# Fitting a nanobody to an HTH hxlR-type protein

A surface that mixes charged, polar and hydrophobic side chains poses an awkward problem. A binder must cover the oily parts closely, yet every polar group it buries loses water and needs a replacement partner. The site here, formed by helices and loops of an HTH hxlR-type domain-containing protein from Methanobacteriaceae, was such a surface, and the binder was a 121-residue nanobody. However plausible they seem, the structures and binding effects below were all computed rather than measured.

Target sequence: MVEKFIIKQCPIELTMKLINKKWVIQLIRDMFFGASRFNEFKENKPNLSNKVLSNCLKEMEHNNLIKKIVDEEDSTNIEYKLTEKGLALNKILYELAMFSLNMDVDNEYYSKEDKIQIEKIFRNQLMK

Starting nanobody: QVQLQESGGGLVQPGGSLRLSCAASGFTLRRNFMYWVRQAPEKGLEWVSVILPISGNTYYADSVKGRFTVSRDNAKNTLYLQMNSLKPEDAAQYYCAKYPLFSTTNEGDVRGQGTQVTVSS

In silico complex, binder last:
């Protein structure tokens, strides 16, 4: 009798295959905050070229993290939206932000008031 | 060059209203986190409200929720704070600020010179 083996990998390694690439997490963050268009993703990312962004979006679509939506009447009207799978990354993004926000009591990036307000924003945009 | 210019402050009686304006140049308001903060004498800066890029979702400090409304006019690149039912504790210098929350560089806030709100009985 031959038993079928299920290949097992660490669940974190499986997740890393999807998100451990430059810009993926930042683009998903931007989509949770309302970005959907190519030029919106480039905002505040001076080192993100058009070629790199295009390739990143294609890979994210291939991995079923996002879907490309093209207007049937206007092929230049393109949006990118999170899939159900992409939306399921919300808690990971929240905890990434909370780790950095709270890693030191007094850091050069955030006052106590900043921490309170930024946490509220991330909670409301990611944890609803 | 990024610049912010607040206006619309003044003296009002308790229960009165004011609308503050913040004219922005050198960047697009719609694409940035925009804040109103205030500072009373001998106090630190207090967060008042924020409007998020793109979506325009708004958040308010508990002390002003229901009384203040932040908004923006993207065509005029201008941020507003409508302040109703003003209380003596709202008296402060009000600043609008651009916060580079999603920037990949080490940038500080940019804020204007502020506009004074005085509430007296």
């Amino acid at each position: 009798m031959v038993e079928k083996f299920i290949i097992k990998q660490c669940p974190i390694e499986l997740t890393m295959k999807l998100i451990n690439k430059k810009w993926v997490i930042q683009l998903i963050r931007d989509m949770f905050f309302g970005a959907s268009r190519f030029n919106e993703f480039k905002e505040n990312k001076p080192n993100l070229s058009n070629k790199v962004l295009s390739n990143c979006l294609k890979e994210m679509e291939h991995n079923n993290l996002i879907k490309k939506i093209v207007d049937e009447e206007d092929s230049t009207n393109i949006e990118y939206k999170l899939t159900e799978k992409g939306l399921a990354l919300n808690k990971i993004l929240y905890e990434l932000a909370m780790f950095s926000l709270n890693m030191d009591v007094d850091n050069e990036y955030y006052s106590k008031e900043d921490k309170i307000q930024i946490e509220k924003i991330f909670r409301n945009q990611l944890m609803k | 060059q990024v610049q912010l210019q607040e206006s619309g402050g003044g003296l009002v009686q308790p229960g009165g209203s004011l609308r503050l304006s913040c004219a922005a140049s050198g960047f697009t308001l719609r694409r940035n986190f925009m804040y109103w903060v205030r500072q009373a004498p001998e106090k630190g800066l207090e967060w008042v409200s924020v409007i998020l890029p793109i979506s325009g979702n708004t958040y308010y400090a508990d002390s002003v929720k229901g009384r203040f409304t932040v908004s923006r006019d993207n065509a005029k690149n201008t941020l507003y704070l409508q302040m109703n039912s003003l209380k003596p504790e709202d008296a402060a210098q009000y600043y609008c600020a651009k916060y580079p929350l999603f920037s990949t560089t080490n940038e500080g806030d940019v804020r204007g010179q502020g506009t004074q709100v005085t509430v007296s009985s």

Residues are numbered sequentially along each chain, not by an antibody scheme. Each design was made from the current lead, the best variant up to that point.

## R31L

With R31L, the nanobody was predicted to bind more tightly than the start, and this design became the lead. In CDR1, the first binding loop, Arg31 had rested against target Glu43 without forming a salt bridge. Leucine kept that contact, perhaps covering the glutamate's hydrocarbon stem at a lower cost in lost hydration. Elsewhere, binder Ile54 reached target Ala35, while contacts from binder Val50 to target Ile121 and binder Tyr60 to target Lys120 disappeared.

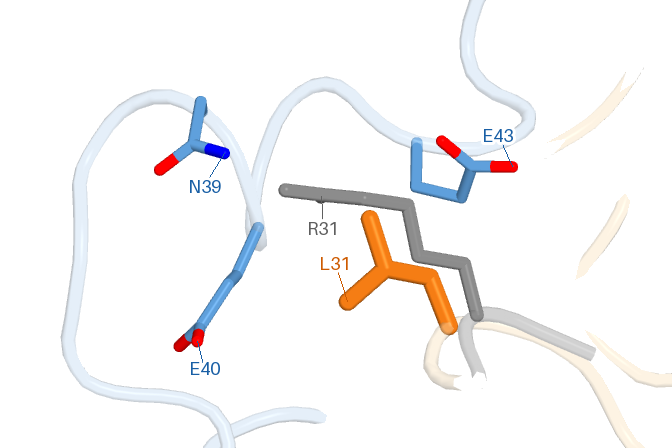
R31L is shown beside target Asn39, Glu40 and Glu43, with the old side chain gray, the new one orange and target residues blue. Here and below, any dashes link polar atoms that lie close in one sampled model; the text goes by what most predictions agree on, which may be fewer bonds.

## L31D

When it came to L31D, predicted binding got worse, so Leu31 stayed. Aspartate still lay against target Glu43, but it brought one negative charge close to another. Repulsion between the carboxylates was the likely penalty.

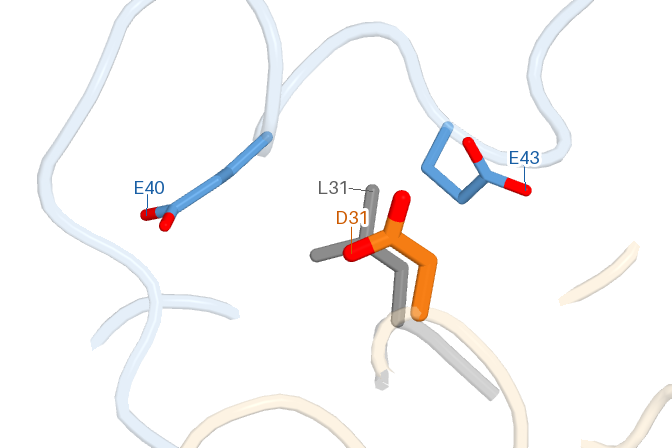
L31D is shown with target Glu40 and Glu43.

## N32K/F102W

Consider N32K/F102W, which weakened modelled binding and was set aside. Binder Asn32 had hydrogen-bonded to target Glu43 and Asn44; lysine kept the bond to Asn44 and formed a salt bridge with Glu43. In CDR3, Trp102 retained phenylalanine's contacts with target Arg29 and Phe33 and added Asn44 and Phe122, while binder Leu101 left target Ile118. The added contacts did not explain the decline, and neither change could be blamed individually.

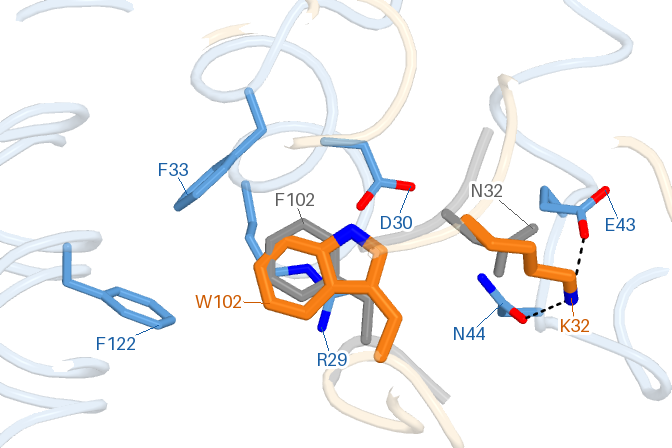
N32K/F102W is shown with target Arg29, Asp30, Phe33, Glu43, Asn44 and Phe122.

## S55T

Next to the current lead, the S55T variant was predicted to bind better, and it took over. Ser55, in CDR2, had only grazed target Phe33, and threonine brushed both Phe33 and Gly34. Farther away, hydrogen bonds formed from binder Tyr59 to target Asn124 and from binder Lys98 to target Asn44, while binder Leu101 traded target Ile118 for Phe122. The benefit may have been indirect, with the branched threonine adjusting how the loop sat.

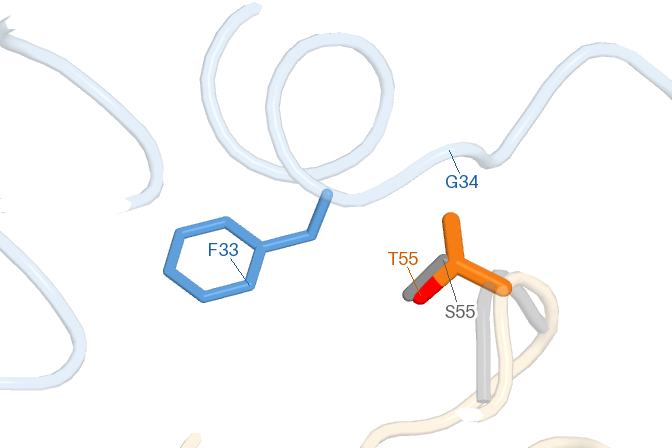
S55T is shown beside target Phe33 and Gly34.

## T104S/N106G

With T104S/N106G, the nanobody was expected to hold the target more firmly, and both CDR3 changes were carried forward. Like threonine, Ser104 lay against target Trp23 and hydrogen-bonded to the backbone of target Asn44, including through its own backbone. It also reached target Lys45, and binder Thr105 settled against target Pro46, although binder Leu101 lost target Phe122.

Neither asparagine nor glycine at binder position 106 made a lasting contact. A smaller side chain and a more flexible backbone may have let the two loops fit together more closely, but the contributions were not separated.

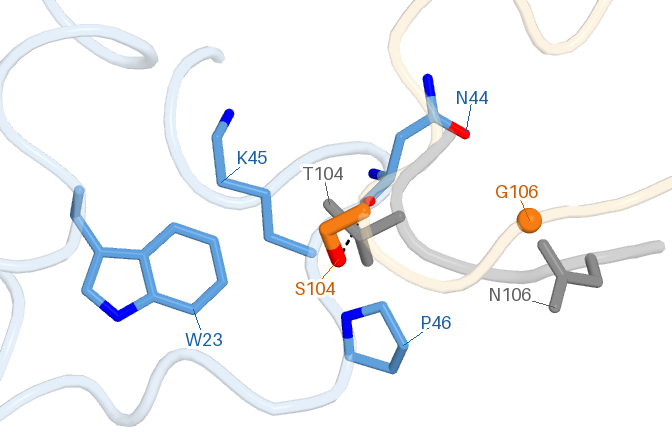
T104S/N106G is shown with target Trp23, Asn44, Lys45 and Pro46.

## I54R

As for I54R, computed binding became far worse, and Ile54 was retained. This CDR2 isoleucine had covered target Gly34, Ala35 and Glu40. Arginine gave up the first two and formed a salt bridge with Glu40. Meanwhile, binder Arg30 lost its own bridge to that glutamate, binder Leu31 lost contact with it, and binder Asn32 lost its hydrogen bond to target Glu43. The new charge apparently competed for a partner that was already engaged.

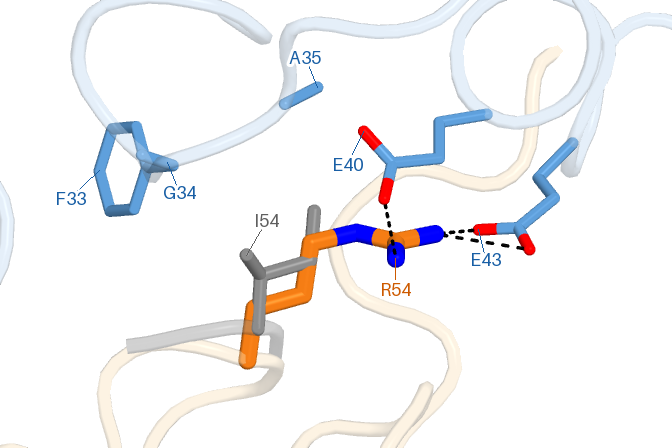
I54R is shown with target Phe33, Gly34, Ala35, Glu40 and Glu43.

## K98S/S104Y

Take K98S/S104Y, which sharply reduced predicted binding and was dropped. In CDR3, Lys98 had made only glancing contact with target Asn44, and serine made none that persisted. Tyr104 still met target Trp23 but lost Lys45 and the hydrogen bonds to Asn44. Binder Tyr99 and Thr105 also parted from target Ile118 and Pro46, respectively. The bulky ring may have pushed the backbones apart, though K98S could also have contributed.

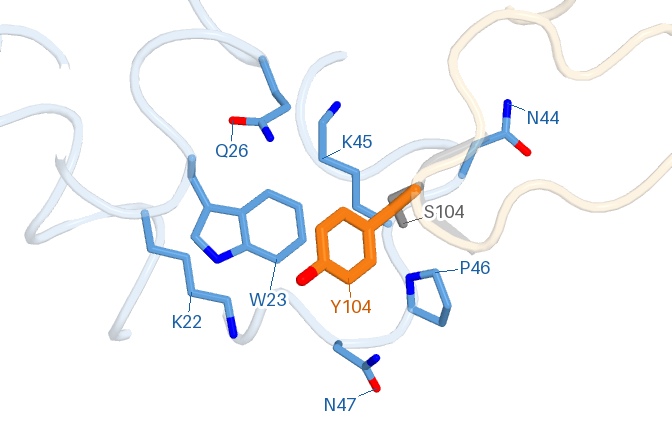
S104Y is shown near target Trp23, Asn44, Lys45 and Pro46.

## L101F/S103R

Compared with the current lead, L101F/S103R bound less well in the model and was not kept. Binder Leu101 had touched target Ile118, whereas phenylalanine met Phe122 instead. Binder Arg103 lost serine's light touch on target Asn44. The hydrogen bonds from binder Ser104 to target Asn44 also vanished, as did binder Tyr99's contact with target Ile118, suggesting that one or both changes had shifted CDR3.

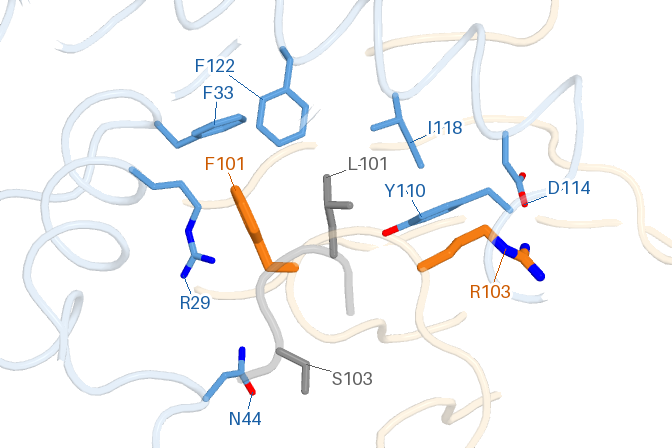
L101F/S103R is shown with target residues including Asn44, Ile118 and Phe122.

## I54F/N57D

With I54F/N57D, the nanobody was predicted to bind much as before, so the lead stood. Phe54 preserved isoleucine's contacts with target Gly34, Ala35 and Glu40 and added target Phe33, while binder Leu31 lost Glu40. Also in CDR2, Asp57 maintained asparagine's hydrogen bond to target Gln125. Each replacement seemed able to do its predecessor's job.

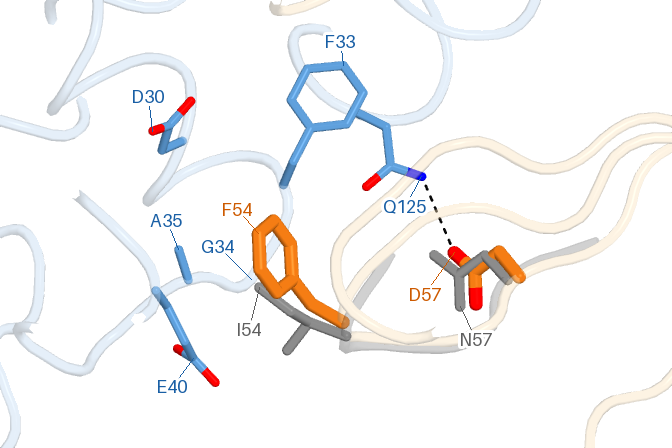
I54F/N57D is shown with target Phe33, Gly34, Ala35, Glu40 and Gln125.

## L31Q/T55G

In the case of L31Q/T55G, modelled binding declined, and the lead was unchanged. Gln31 touched target Glu40 and Glu43 just as leucine had. Gly55 lost threonine's faint contacts with target Phe33 and Gly34, while binder Leu101 gained target Phe122. These contacts explained little. Greater polarity at position 31 or a looser CDR2 would each fit the earlier results.

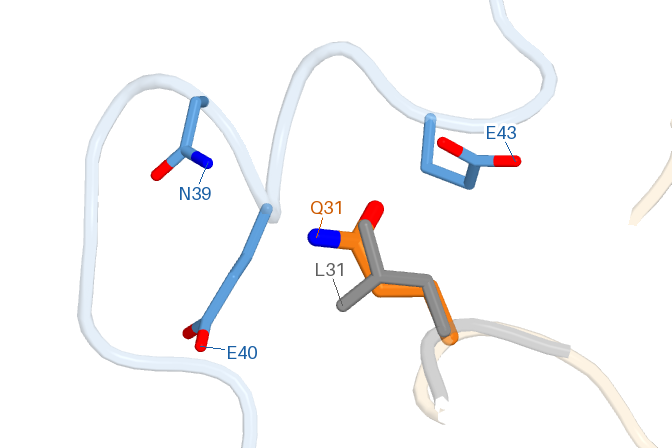
L31Q is shown beside target Asn39, Glu40 and Glu43.

## L52W

Consider L52W, which greatly worsened predicted binding and was rejected. Leu52, in CDR2, had nestled among target Phe33, Ile121 and Gln125. With tryptophan, no reliable bound arrangement emerged, so its contacts could not be read. The space was plausibly too small for an indole ring.

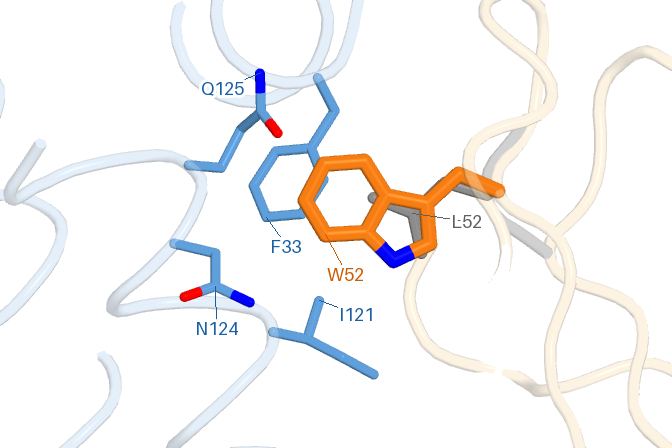
L52W is shown with target Phe33, Ile121, Asn124 and Gln125.

## I54Y/F102Y

Against the current lead, I54Y/F102Y was computed to bind far more weakly, and it went no further. Tyr54 reached target Phe33, Gly34, Ala35 and Glu40, as phenylalanine had at that position. Tyr102 kept target Arg29 but lost target Phe33, and binder Ser104 let go of target Asn44 and Lys45. Tyrosine's hydroxyl needs both room and a polar partner, and either site may have failed to supply them.

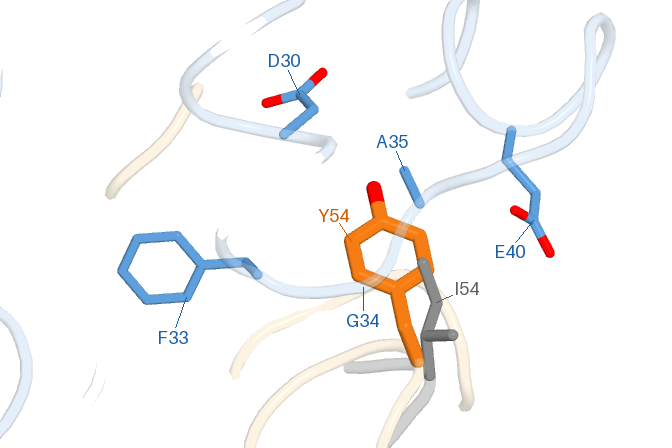
I54Y is shown with target Asp30, Phe33, Gly34, Ala35 and Glu40.

## L101K

With L101K, the nanobody was expected to bind much less tightly, so Leu101 remained. Leucine had rested on target Ile118, but lysine found no stable partner. Binder Tyr99 also lost Ile118, and binder Ser104 lost a hydrogen bond to the backbone of target Asn44. A charge was probably costly beside this hydrophobic helix face, and the disturbance seemed to spread along CDR3.

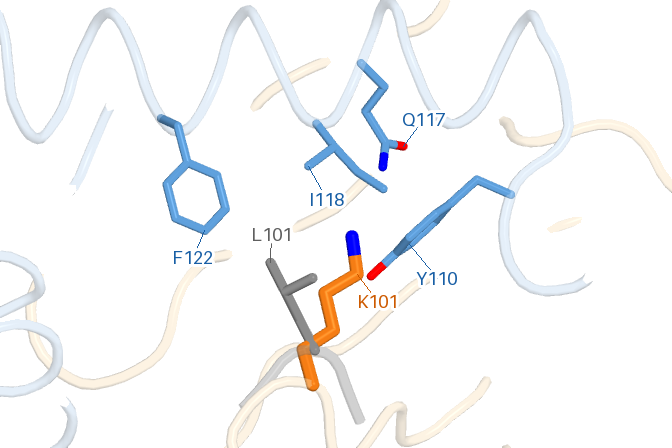
L101K is shown near target Tyr110, Gln117, Ile118 and Phe122.

## N57D

When it came to N57D alone, predicted binding stayed about where it was, and the lead kept Asn57. Both side chains can accept a hydrogen bond, and both bonded to target Gln125. This implied that I54F had also been roughly neutral in the earlier pair. Binder Lys65 approached the like-charged target Lys120 here, as it had in several weaker designs, so that approach alone was unlikely to explain their losses.

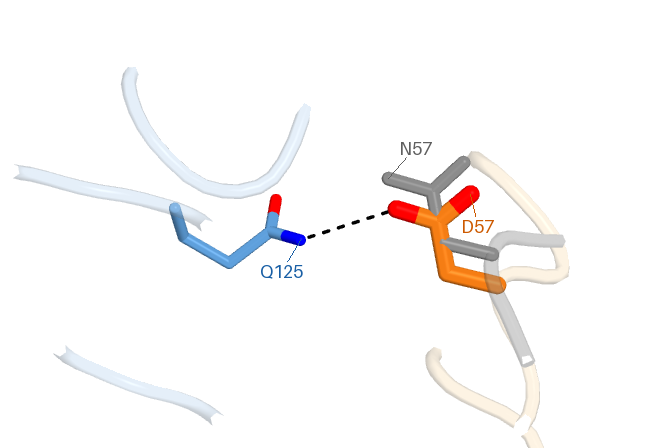
N57D is shown beside target Gln125.

## N32H

Take N32H, which left computed binding essentially unchanged and was not adopted. Histidine reproduced asparagine's hydrogen bonds to target Glu43 and Asn44 and its packing against Glu43, although binder Leu31 lost target Glu40. Like an amide, an imidazole can both donate and accept hydrogen bonds, which probably allowed the exchange.

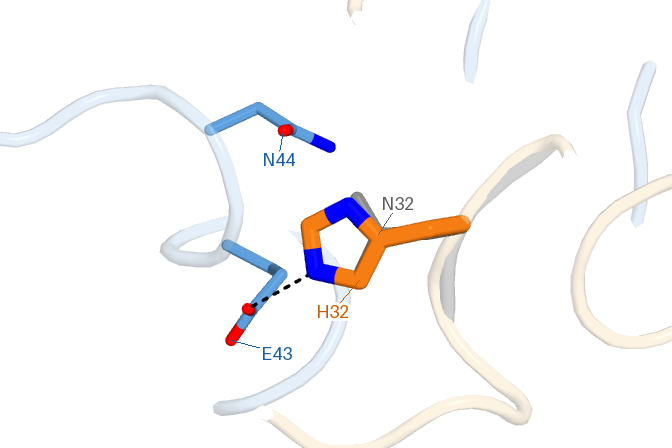
N32H is shown with target Glu43 and Asn44.

## Y99L/L101K

Beside the current lead, Y99L/L101K was predicted to bind far worse, and it was discarded. Both original CDR3 residues had touched target Ile118, and neither replacement did. Lys101 formed a salt bridge with target Asp30 and binder Phe102 gained target Phe122, but binder Ser104 lost target Trp23 and its bonds to Asn44. Because L101K alone had already carried a large penalty, the effect of Y99L remained unclear.

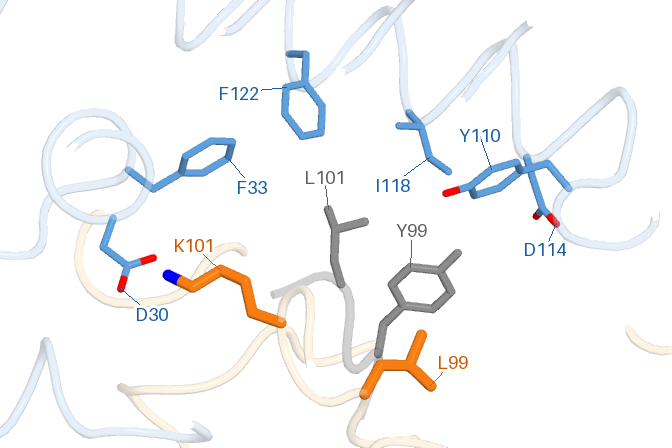
Y99L/L101K is shown with target residues including Asp30, Ile118 and Phe122.

## F102V

With F102V, modelled affinity fell steeply, and Phe102 stayed. Its ring had spanned target Arg29 and Phe33. Valine kept Arg29 and added a backbone hydrogen bond to it, but no longer reached target Phe33. Binder Asn57, Tyr99 and Ser104 also lost target Gln125, Ile118 and Lys45, respectively, suggesting that the ring had helped seat the wider interface.

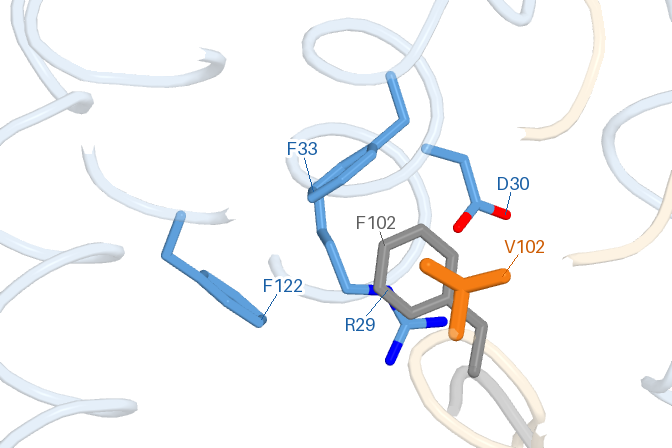
F102V is shown with target Arg29, Asp30, Phe33 and Phe122.

## F102L

As for F102L, predicted binding got far worse, and the lead held. Leucine touched both target Arg29 and Phe33 and made a backbone hydrogen bond to Arg29. The binder's own Phe33 even gained target Ile121, and its Leu101 gained target Phe122. The contacts alone therefore did not explain the loss. Together with valine, the result suggested a need for a flat aromatic face, which can interact with arginine and another ring in ways that aliphatic groups cannot.

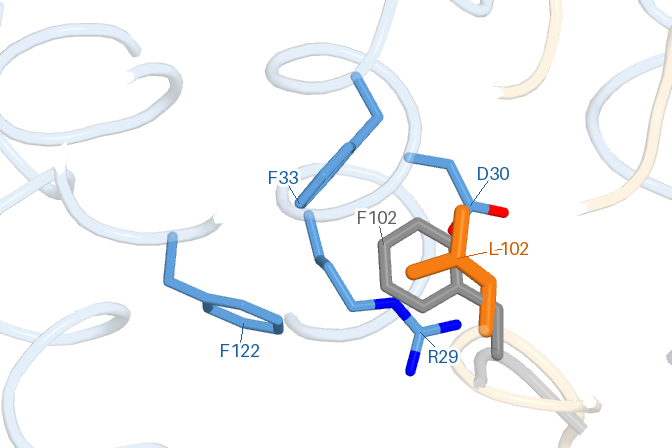
F102L is shown beside target Arg29, Asp30, Phe33 and Phe122.

## The best design and what the target favored

The best design overall was R31L/S55T/T104S/N106G. It was predicted to bind far better than the start, and its interface was modelled with confidence.

Final nanobody: QVQLQESGGGLVQPGGSLRLSCAASGFTLRLNFMYWVRQAPEKGLEWVSVILPITGNTYYADSVKGRFTVSRDNAKNTLYLQMNSLKPEDAAQYYCAKYPLFSSTGEGDVRGQGTQVTVSS

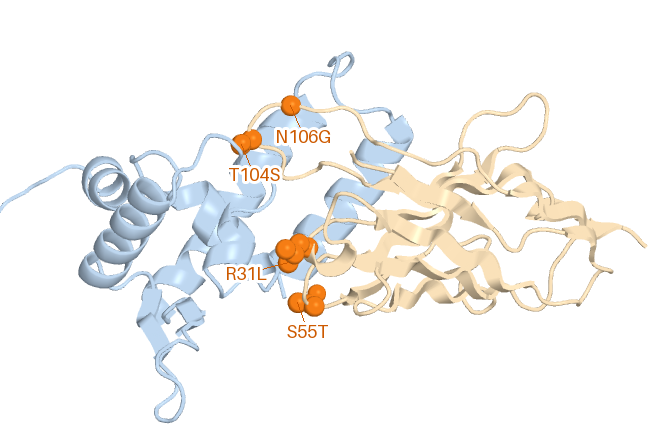
The whole final complex is shown with the target pale blue, the binder pale orange and the side chains that differ from the start as orange spheres.

The predictions favored a hydrophobic center of well-fitted side chains: binder Phe102 against target Arg29 and Phe33, binder Leu52 among target Phe33, Ile121 and Gln125, and binder Leu101, alongside Tyr99, on target Ile118. They also favored nonpolar residues beside target Glu40, with leucine at binder position 31 and isoleucine, or apparently phenylalanine, at 54.

Around that center, they favored threonine at binder position 55 and the pairing of Ser104 with Gly106, which preserved the bonds to the backbone of target Asn44. Binder position 32 accepted asparagine or histidine, and 57 asparagine or aspartate. Binder Arg30 bridged to target Glu40, and binder Trp47 and Tyr59 lay along the target's helical surface, though none of the three was varied.

The predictions argued against charge at binder positions 31, 54 and 101, tryptophan at 52, aliphatic replacements at 102, and combinations that pulled CDR3 away from target Asn44. On this surface, they consistently preferred the existing close packing to a new salt bridge gained at its expense.